The target is a bacterial small RNA 2'-O-methyltransferase, an enzyme that methylates the ends of small RNAs. Its site combines two helical stretches with neighbouring loops, and the binder was an antibody Fv. No experiments informed this work: the structures and the effects on binding are all computed predictions.

Target sequence: MVSTLHDERLDTVVRELLGSGATSVLDLGCGPGELLLRLRGHAQFARLLGIDIDERALADARFALGLDWLRPDPRLAVRLGSFAQVDRDLTGFDAAVMLETIEHIDPGHLPRVERAVFATMHPGVVLVTTPNQEYNLLHGMAAGRKRHPGHHFEWTRAQFQHWAGGVAQRHSYTVSFTDLGPPDSARGSSSQMARFVVKDAP

Starting antibody: VH: QVQLVQSGAEVKKPGSSVKVSCKASGYTFLDGFINWVRQAPGQGLEWMGRVIPFFDWTDYAEKFKKRVTITADKSTSTAYMELSSLRSEDTAVYYCARIPYSYDALDYWGQGTLVTVSS VL: EIVLTQSPDFQSVTPKEKVTITCSANSAVEAIYWYQQKPDQSPKLWVHGTSKLASGVPSRFSGSGSGTDFTLTINSLEAEDAATYYCHHDEDYTQTFGGGTKVEIK

Predicted complex (target, then binder):
């Protein structure tokens, strides 16, 4: 079976979450619930919560996940909201994921999102994926064009790693990077992932 | 040792433009937001807008959106604010101030630039 | 747009007395920042994150509050505390200041 880039991203995130030993996961910007649908198939996860600002996407997620049925999965929920606000209800999760989410955030709000996720929620593992701007030419795009009209920015690998390194230093995480999708020797892959792991807790 | 040093006072005629500079030093310019705040004589503080140099991104207060242009030159670590179509009520001290990436506070302020608009 | 309303506009206070300045928002904010400004000077950051004193700020100052209602307190007014105090927020791409509270020694 031929896997799409999207399927490859989801599979990689699932493998990382399973390998981390996380039992509770926040899906920040969960959209129609595709990651949550895959995660609920694994007994390791005791609590799965998706958050998105898009009511239509959440309606699709509730349908796909069966959340409005008489006997919904008790581990699983989705919530309308913005994770740019500090929300103490979201503390205590083992892991959080921002899958292709960050590029839709206005740059002026990015520091608040960072504080909400890394300081307030403060999960043991955070996974962030975003497009690699360097790869856009290999998709046949004109220089300077973005892949999606809803993107406020798209980062080169150097830009993403600079941002992620700063986040890790400010909040006491280590960070590592993985290219997602078919590689190009000069430009990397179409997507990129940062994996943040909290430094030793007492 | 963060410093924000602004250009000197200016006297302008109604209908003209003014461009105020704000040179930053003592920190990594890309890791801060430069904000512009004005204060008319005897009045309070009024936020005009900001530039986020890392993203080449600007935000403007609605009141000033059509008349203000805020820019940054990363090579000189300098932000600029240009206000056009000047009126006498634009007479004020104009400040630049930094919000560091990790806080939401204007932790360092420039010395201010007096702009006087008179005929 | 979030509007900050400071009260009072002006206080004349006997030395060593307590000063209380309020800042009310028309909708909830995560935190309020306070600035001190003396005549012919730039504002100085005084309190950040609602309650955290900036470097060099005397312990007689305190900030508190949450949601829509915030307070700056000077427990025992000193002569050097005579200034104008502004509250401030940085939410929703915009920033606004309160109208200011001028504190003078009686």
């Amino acid at each position: 079976m031929v896997s799409t880039l999207h399927d490859e991203r989801l599979d990689t995130v699932v493998r990382e979450l399973l390998g981390s030993g996380a039992t509770s996961v926040l899906d920040l910007g969960c959209g129609p619930g595709e990651l949550l649908l895959r995660l609920r198939g694994h007994a390791q996860f005791a609590r799965l919560l998706g958050i998105d600002i898009d009511e239509r996407a959440l309606a699709d997620a509730r349908f796909a996940l069966g959340l409005d049925w008489l006997r919904p999965d008790p581990r699983l929920a989705v919530r309308l909201g913005s994770f740019a606000q500090v929300d103490r209800d979201l503390t205590g999760f083992d892991a959080a994921v921002m899958l292709e989410t960050i590029e839709h955030i206005d740059p002026g709000h990015l520091p608040r999102v960072e504080r909400a996720v890394f300081a307030t929620m403060h999960p043991g593992v955070v996974l962030v994926t975003t497009p690699n701007q360097e790869y856009n030419l290999l998709h046949g795009m004109a220089a300077g064009r973005k892949r999606h009209p809803g993107h406020h920015f798209e980062w080169t690998r150097a830009q993403f790693q600079h941002w992620a390194g700063g986040v890790a230093q400010r909040h006491s995480y280590t960070v590592s990077f993985t290219d997602l999708g078919p590689p190009d020797s000069a430009r990397g892959s179409s997507s990129q992932m940062a994996r943040f792991v909290v430094k030793d807790a007492p | 040792q963060v410093q924000l040093v602004q250009s000197g006072a200016e006297v302008k005629k109604p209908g003209s433009s003014v461009k105020v500079s704000c040179k930053a030093s003592g920190y990594t310019f890309l890791d801060g937001f430069i904000n512009w705040v004005r204060q008319a004589p005897g009045q309070g503080l009024e936020w005009m807008g900001r530039v986020i140099p890392f993203f080449d991104w600007t935000d403007y207060a609605e009141k000033f959106k059509k008349r203000v242009t805020i820019t940054a030159d990363k090579s000189t670590s300098t932000a600029y604010m240009e206000l056009s179509s000047l009126r006498s009520e634009d007479t004020a001290v104009y400040y630049c101030a930094r919000i560091p990436y990790s806080y939401d506070a204007l932790d360092y302020w420039g010395q201010g630039t007096l702009v006087t608009v008179s005929s | 747009e979030i509007v900050l309303t400071q009260s009072p506009d002006f206080q004349s206070v006997t030395p060593k007395e307590k000063v209380t300045i309020t800042c009310s928002a028309n909708s909830a904010v995560e935190a309020i920042y306070w600035y001190q400004q003396k005549p012919d000077q730039s504002p100085k950051l005084w309190v950040h994150g609602t309650s955290k004193l900036a470097s060099g700020v005397p312990s007689r100052f305190s900030g508190s509050g949450s949601g829509t209602d915030f307070t700056l307190t000077i427990n025992s007014l000193e002569a050097e505390d005579a200034a104008t105090y502004y509250c401030h927020h940085d939410e929703d791409y915009t920033q606004t200041f309160g109208g200011g509270t001028k504190v003078e020694i009686k």

Antibody residues are marked HC (heavy chain) or LC (light chain) and numbered sequentially along each chain. Unmarked residues belong to the target. There, helices supplied Leu110 to Arg112, Arg115, Gln159, His162 and Trp163, while loops supplied Asp106 to His109, His152, Phe153 and Trp155. Each variant was built on the best design so far, called the parent, and compared with it.

The first variant changed HC Phe54 to Leu in CDR-H2, where the ring had rested against Trp155, Gln159 and His162. Predicted affinity increased sharply, making this the new parent. The leucine kept Gln159 and His162, and its backbone gained a hydrogen bond to Gln159. A smaller nonpolar side chain probably let the loop settle closer to the helix.

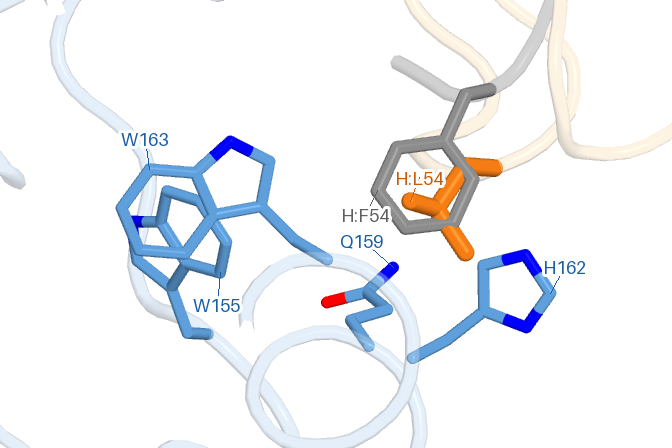
HC Phe54 to Leu near Trp155, Gln159, His162 and Trp163, with the old side chain gray, the new one orange and target residues blue. Throughout, dashed lines are the polar contacts of just the one model drawn; the text follows the consensus of the predictions, so the two can differ.

Next door, HC Phe55 to Leu was paired with HC Tyr103 to Asn in CDR-H3. The phenylalanine had covered Pro107, Leu110, Phe153, Trp155 and Gln159, whereas the tyrosine only grazed Pro111. Predicted affinity increased again, and both changes were carried forward. The leucine retained Phe153, Trp155 and Gln159, the asparagine made no lasting contact, and HC Arg50 gained a salt bridge to Asp106. Trimming bulk may have improved the fit, though neither change can take the credit alone.

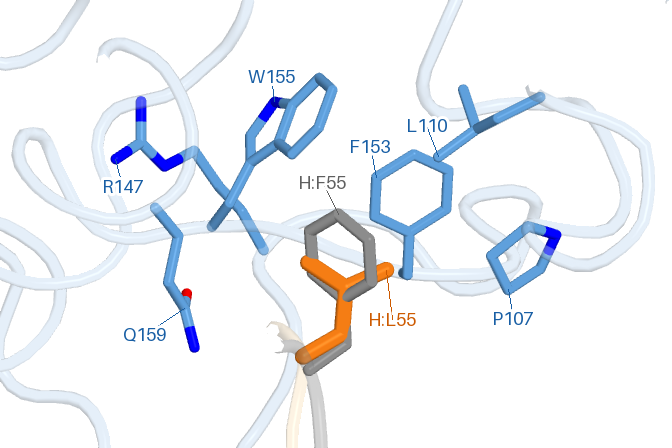
HC Phe55 to Leu among Pro107, Leu110, Phe153, Trp155 and Gln159.

HC Leu55 to Phe then came with LC Asp90 to Tyr in CDR-L3. The leucine had lain on Phe153, Trp155 and Gln159, and the aspartate's backbone had hydrogen-bonded to His109 and Arg112. The pair decreased predicted affinity. The phenylalanine recovered Pro107 and Leu110, while the tyrosine bonded to Gly108 and Arg112 but not His109. Touching more of the target was evidently not enough.

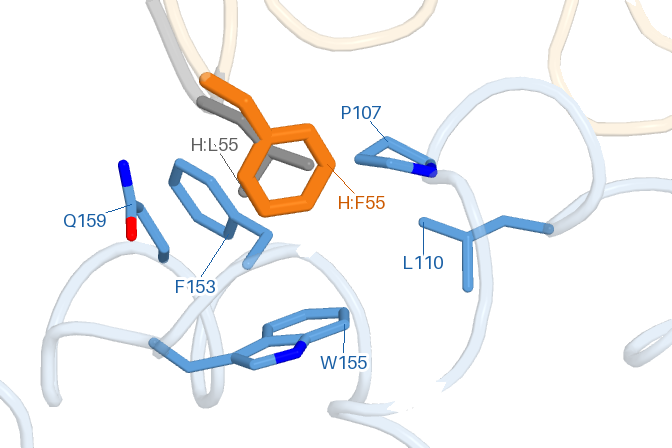
HC Leu55 to Phe beside Pro107, Leu110, Phe153, Trp155 and Gln159.

Another variant took HC Leu55 to Arg, on that same largely aromatic patch, and LC Asp92 to Ile, at a position only brushing Asp106 and His109. Predicted affinity decreased. The arginine hydrogen-bonded to Gln159 and the backbone of Phe153 and Glu154, and the isoleucine met His109, but LC Glu91 lost its salt bridge to Arg112. The new bonds may not have repaid the cost of placing a charge against aromatic residues.

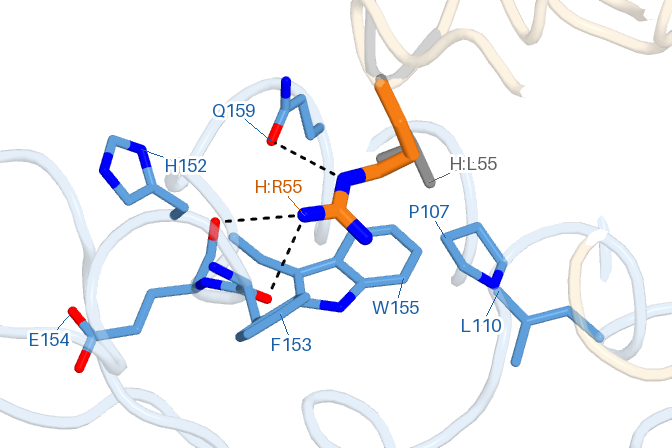
HC Leu55 to Arg with Phe153, Glu154, Trp155 and Gln159.

HC Ile52 to Asn and LC Glu91 to Thr replaced a residue resting on Pro107 and one paired with Arg112, respectively. The result was a decrease in predicted affinity. The asparagine found no steady partner, and the threonine reached Arg112 only through a backbone hydrogen bond. Losing either the nonpolar contact or the charge pair could account for it.

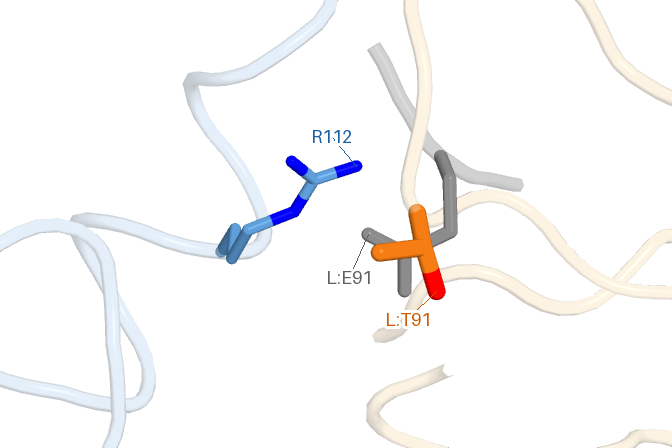
LC Glu91 to Thr beside Arg112, with the old binder laid onto the new pose.

HC Trp57 to Tyr was combined with LC Asp90 to Trp. The original tryptophan had spanned Pro107, His152 and Phe153, and the aspartate had made its two backbone bonds. Predicted affinity held about level, so the parent stayed. The tyrosine kept only Pro107, while the new tryptophan lay against Gly108 and His109 and preserved the bond to Arg112. Gains and losses may have cancelled.

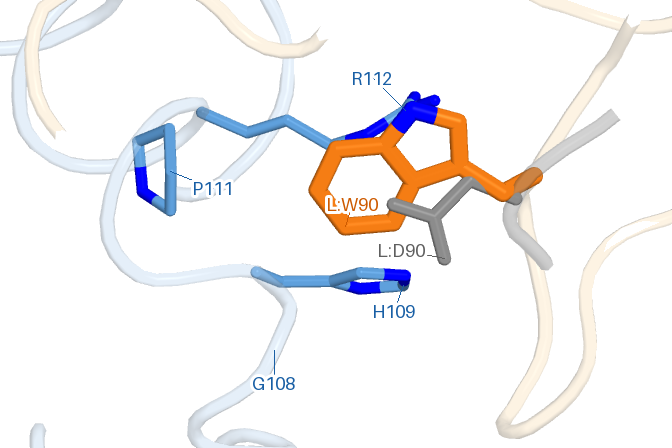
LC Asp90 to Trp near Gly108, His109, Pro111 and Arg112.

The next changes were HC Asp56 to Leu and HC Tyr101 to Gly. The aspartate had scarcely reached Gln159, but the tyrosine had nestled against Leu110, Pro111 and Trp163. Predicted affinity decreased. The leucine made no stable contact, and the glycine merely skimmed Pro111, Glu114 and Arg170. Removing a ring from the nonpolar surface between the helices was the likelier cause.

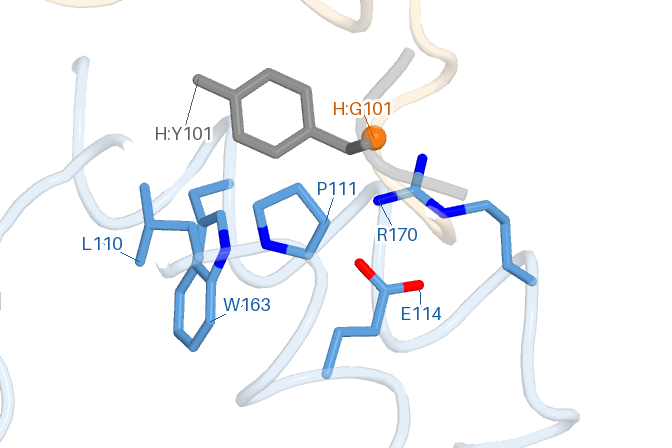
HC Tyr101 to Gly with Leu110, Pro111, Glu114, Trp163 and Arg170.

HC Ile52 to Arg, at the Pro107 contact, accompanied HC Asp104 to Ser, where the acid had formed salt bridges with Arg112 and Arg115. Here predicted affinity decreased steeply. The new arginine left Pro107 and hardly reached Trp163, and the serine only grazed Arg115. Giving up an acid while adding positive charge plausibly suited this arginine-rich site poorly.

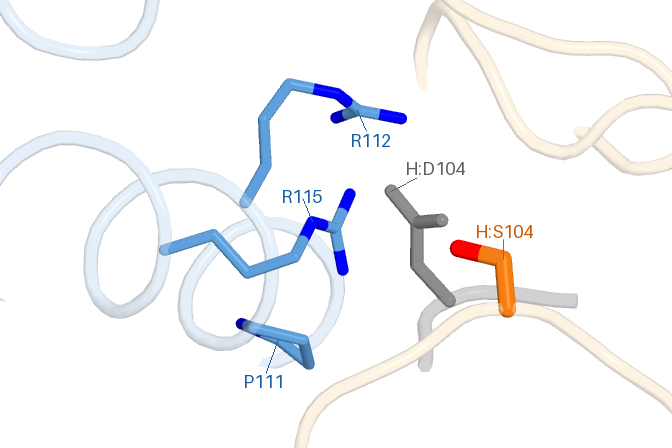
HC Asp104 to Ser near Pro111, Arg112 and Arg115.

HC Phe33 to Trp in CDR-H1 went with HC Asp56 to Glu. The phenylalanine had sat on Gly108 and Pro111, and the aspartate at the fringe of Gln159. A large decrease in predicted affinity followed. The tryptophan touched the same two residues and the glutamate nothing steadily, but the salt bridges from HC Arg50 to Asp106 and HC Asp104 to Arg112 disappeared. The larger ring may have nudged the partners out of alignment.

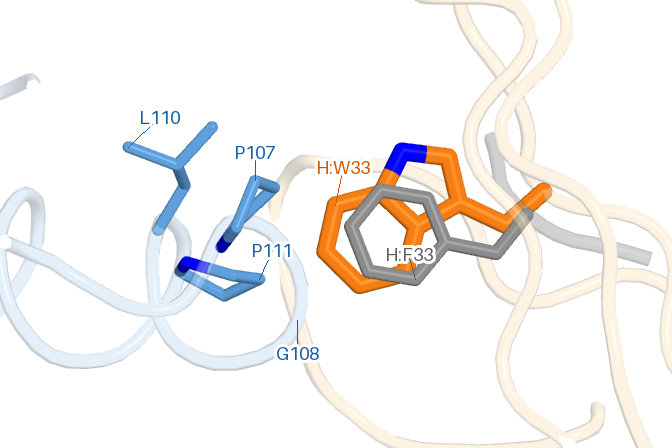
HC Phe33 to Trp beside Pro107, Gly108, Leu110 and Pro111.

HC Pro100 to Arg altered a residue with only a glancing contact to Pro111. On its own, it decreased predicted affinity. The arginine was just as peripheral, so contacts offer little explanation. The proline may have helped hold CDR-H3 in shape.

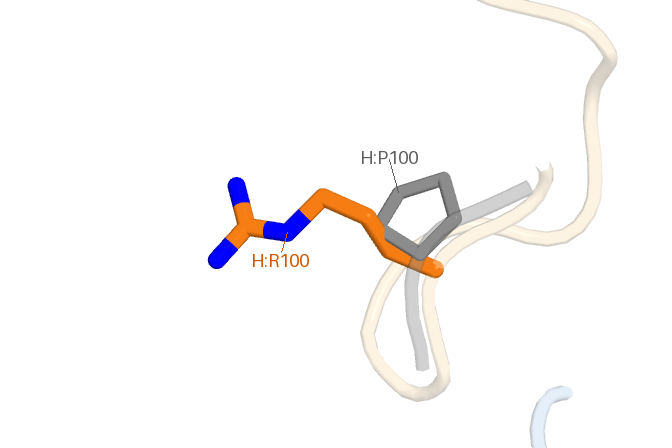
HC Pro100 to Arg, with no target residue close enough to be drawn.

LC Asp90 to Gly and LC Tyr93 to Asn both fell in CDR-L3. The aspartate had backbone bonds to His109 and Arg112, while the tyrosine touched Asp106 and hydrogen-bonded to His152. Predicted affinity was essentially unchanged, and neither was kept. The glycine retained the Arg112 bond, which needs no side chain, and the asparagine bonded to Asp106. That may have offset the loss of His152 and of the HC Arg50 salt bridge.

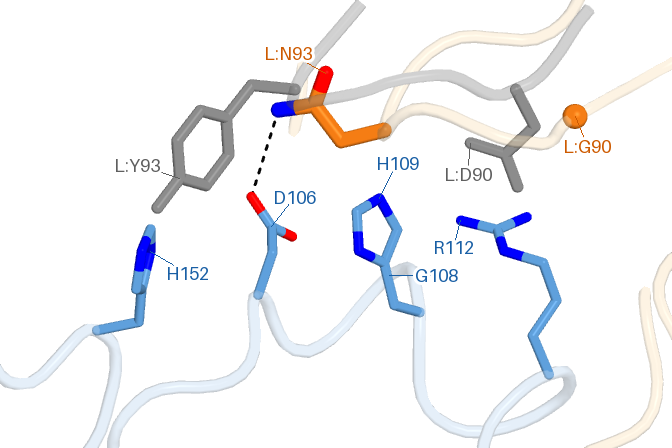
LC Tyr93 to Asn and LC Asp90 to Gly among Asp106, Gly108, His109, Arg112 and His152.

HC Leu54 to Arg replaced a residue that, in the parent, fitted against Gln159, His162 and Trp163. Predicted affinity decreased markedly. The complex could not be modelled with confidence, so its contacts are uncertain. A long, charged side chain probably fitted badly where a compact nonpolar one had sat.

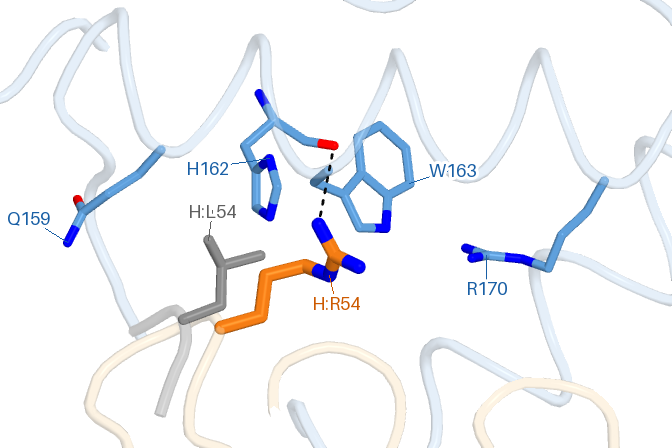
HC Leu54 to Arg with Gln159, His162, Trp163 and Arg170.

At that same helix contact, HC Leu54 to Asn was tried with LC Glu91 to Trp, which replaced a salt-bridge partner of Arg112. Together they decreased predicted affinity. The asparagine added a hydrogen bond to the Gln159 backbone but lost Trp163, and the tryptophan leaned on Gln85 and Arg112. Similar size may not have substituted for leucine's nonpolar surface, though the missing charge pair could also be responsible.

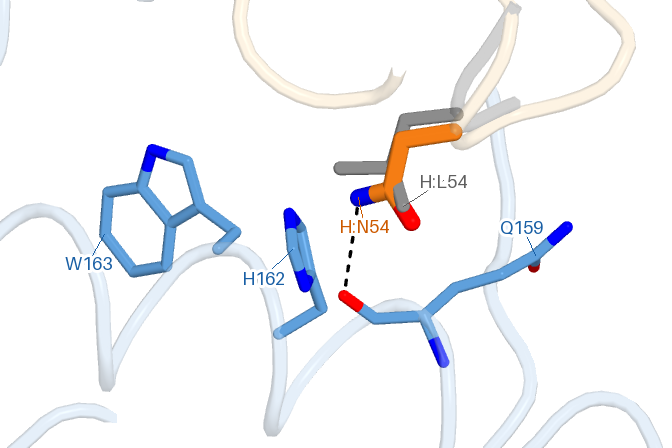
HC Leu54 to Asn beside Gln159, His162 and Trp163.

HC Asp104 to Phe and LC Asp92 to Trp exchanged two acids for rings. The first had paired with Arg112 and Arg115, and the second had lightly touched Asp106 and His109. The decrease in predicted affinity was large. The phenylalanine contacted His109, Pro111 and Arg112, and the tryptophan Gly108 and His109. Extra packing apparently could not replace charge pairing with the arginines.

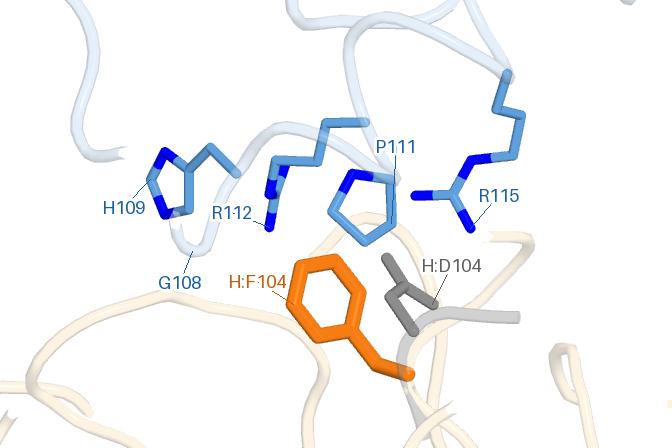
HC Asp104 to Phe among Gly108, His109, Pro111, Arg112 and Arg115.

HC Leu30 to His changed a CDR-H1 residue lying against His162. Predicted affinity barely moved, and the parent was retained. The histidine made the same contact, suggesting that either side chain could serve there.

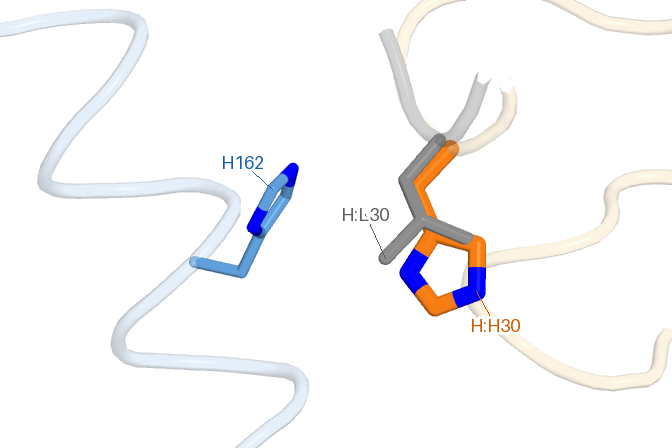
HC Leu30 to His next to His162.

The best design was therefore the second variant, carrying HC Phe54 to Leu, HC Phe55 to Leu and HC Tyr103 to Asn. Its predicted affinity was far above that of the start, and its interface was modelled with confidence.

Final antibody: VH: QVQLVQSGAEVKKPGSSVKVSCKASGYTFLDGFINWVRQAPGQGLEWMGRVIPLLDWTDYAEKFKKRVTITADKSTSTAYMELSSLRSEDTAVYYCARIPYSNDALDYWGQGTLVTVSS VL: EIVLTQSPDFQSVTPKEKVTITCSANSAVEAIYWYQQKPDQSPKLWVHGTSKLASGVPSRFSGSGSGTDFTLTINSLEAEDAATYYCHHDEDYTQTFGGGTKVEIK

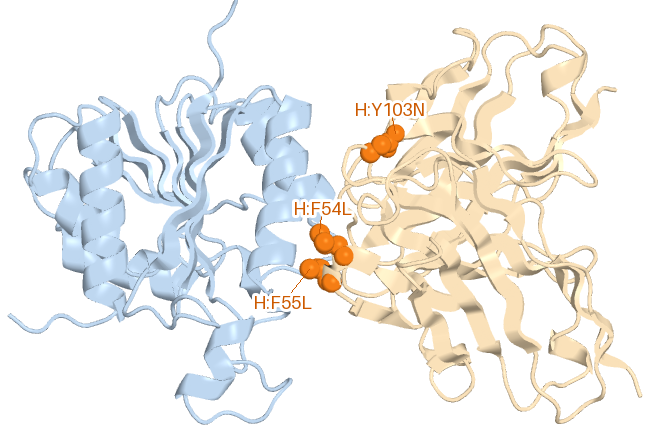
The whole final complex, with the target pale blue, the binder pale orange and side chains that differ from the start as orange spheres.

For this target, the predictions favored compact nonpolar side chains at the tip of CDR-H2: leucine at HC 54 against Gln159, His162 and Trp163, and, less certainly, at HC 55 against Phe153 and Trp155. They also favored keeping HC Ile52 on Pro107, HC Phe33 and HC Tyr101 around Pro111, and HC Pro100 within CDR-H3. Acids suited the target's arginines, with HC Asp104 facing Arg112 and Arg115 and LC Glu91 facing Arg112. Apart from HC 54 and HC 100, these preferences rest on paired changes. HC 30, HC 57, LC 90 and LC 93 appeared more forgiving. The predictions argued against introducing arginine at HC 52, 54, 55 or 100, enlarging the ring at HC 33, or trading those two acids for neutral side chains, even ones that touched more of the target.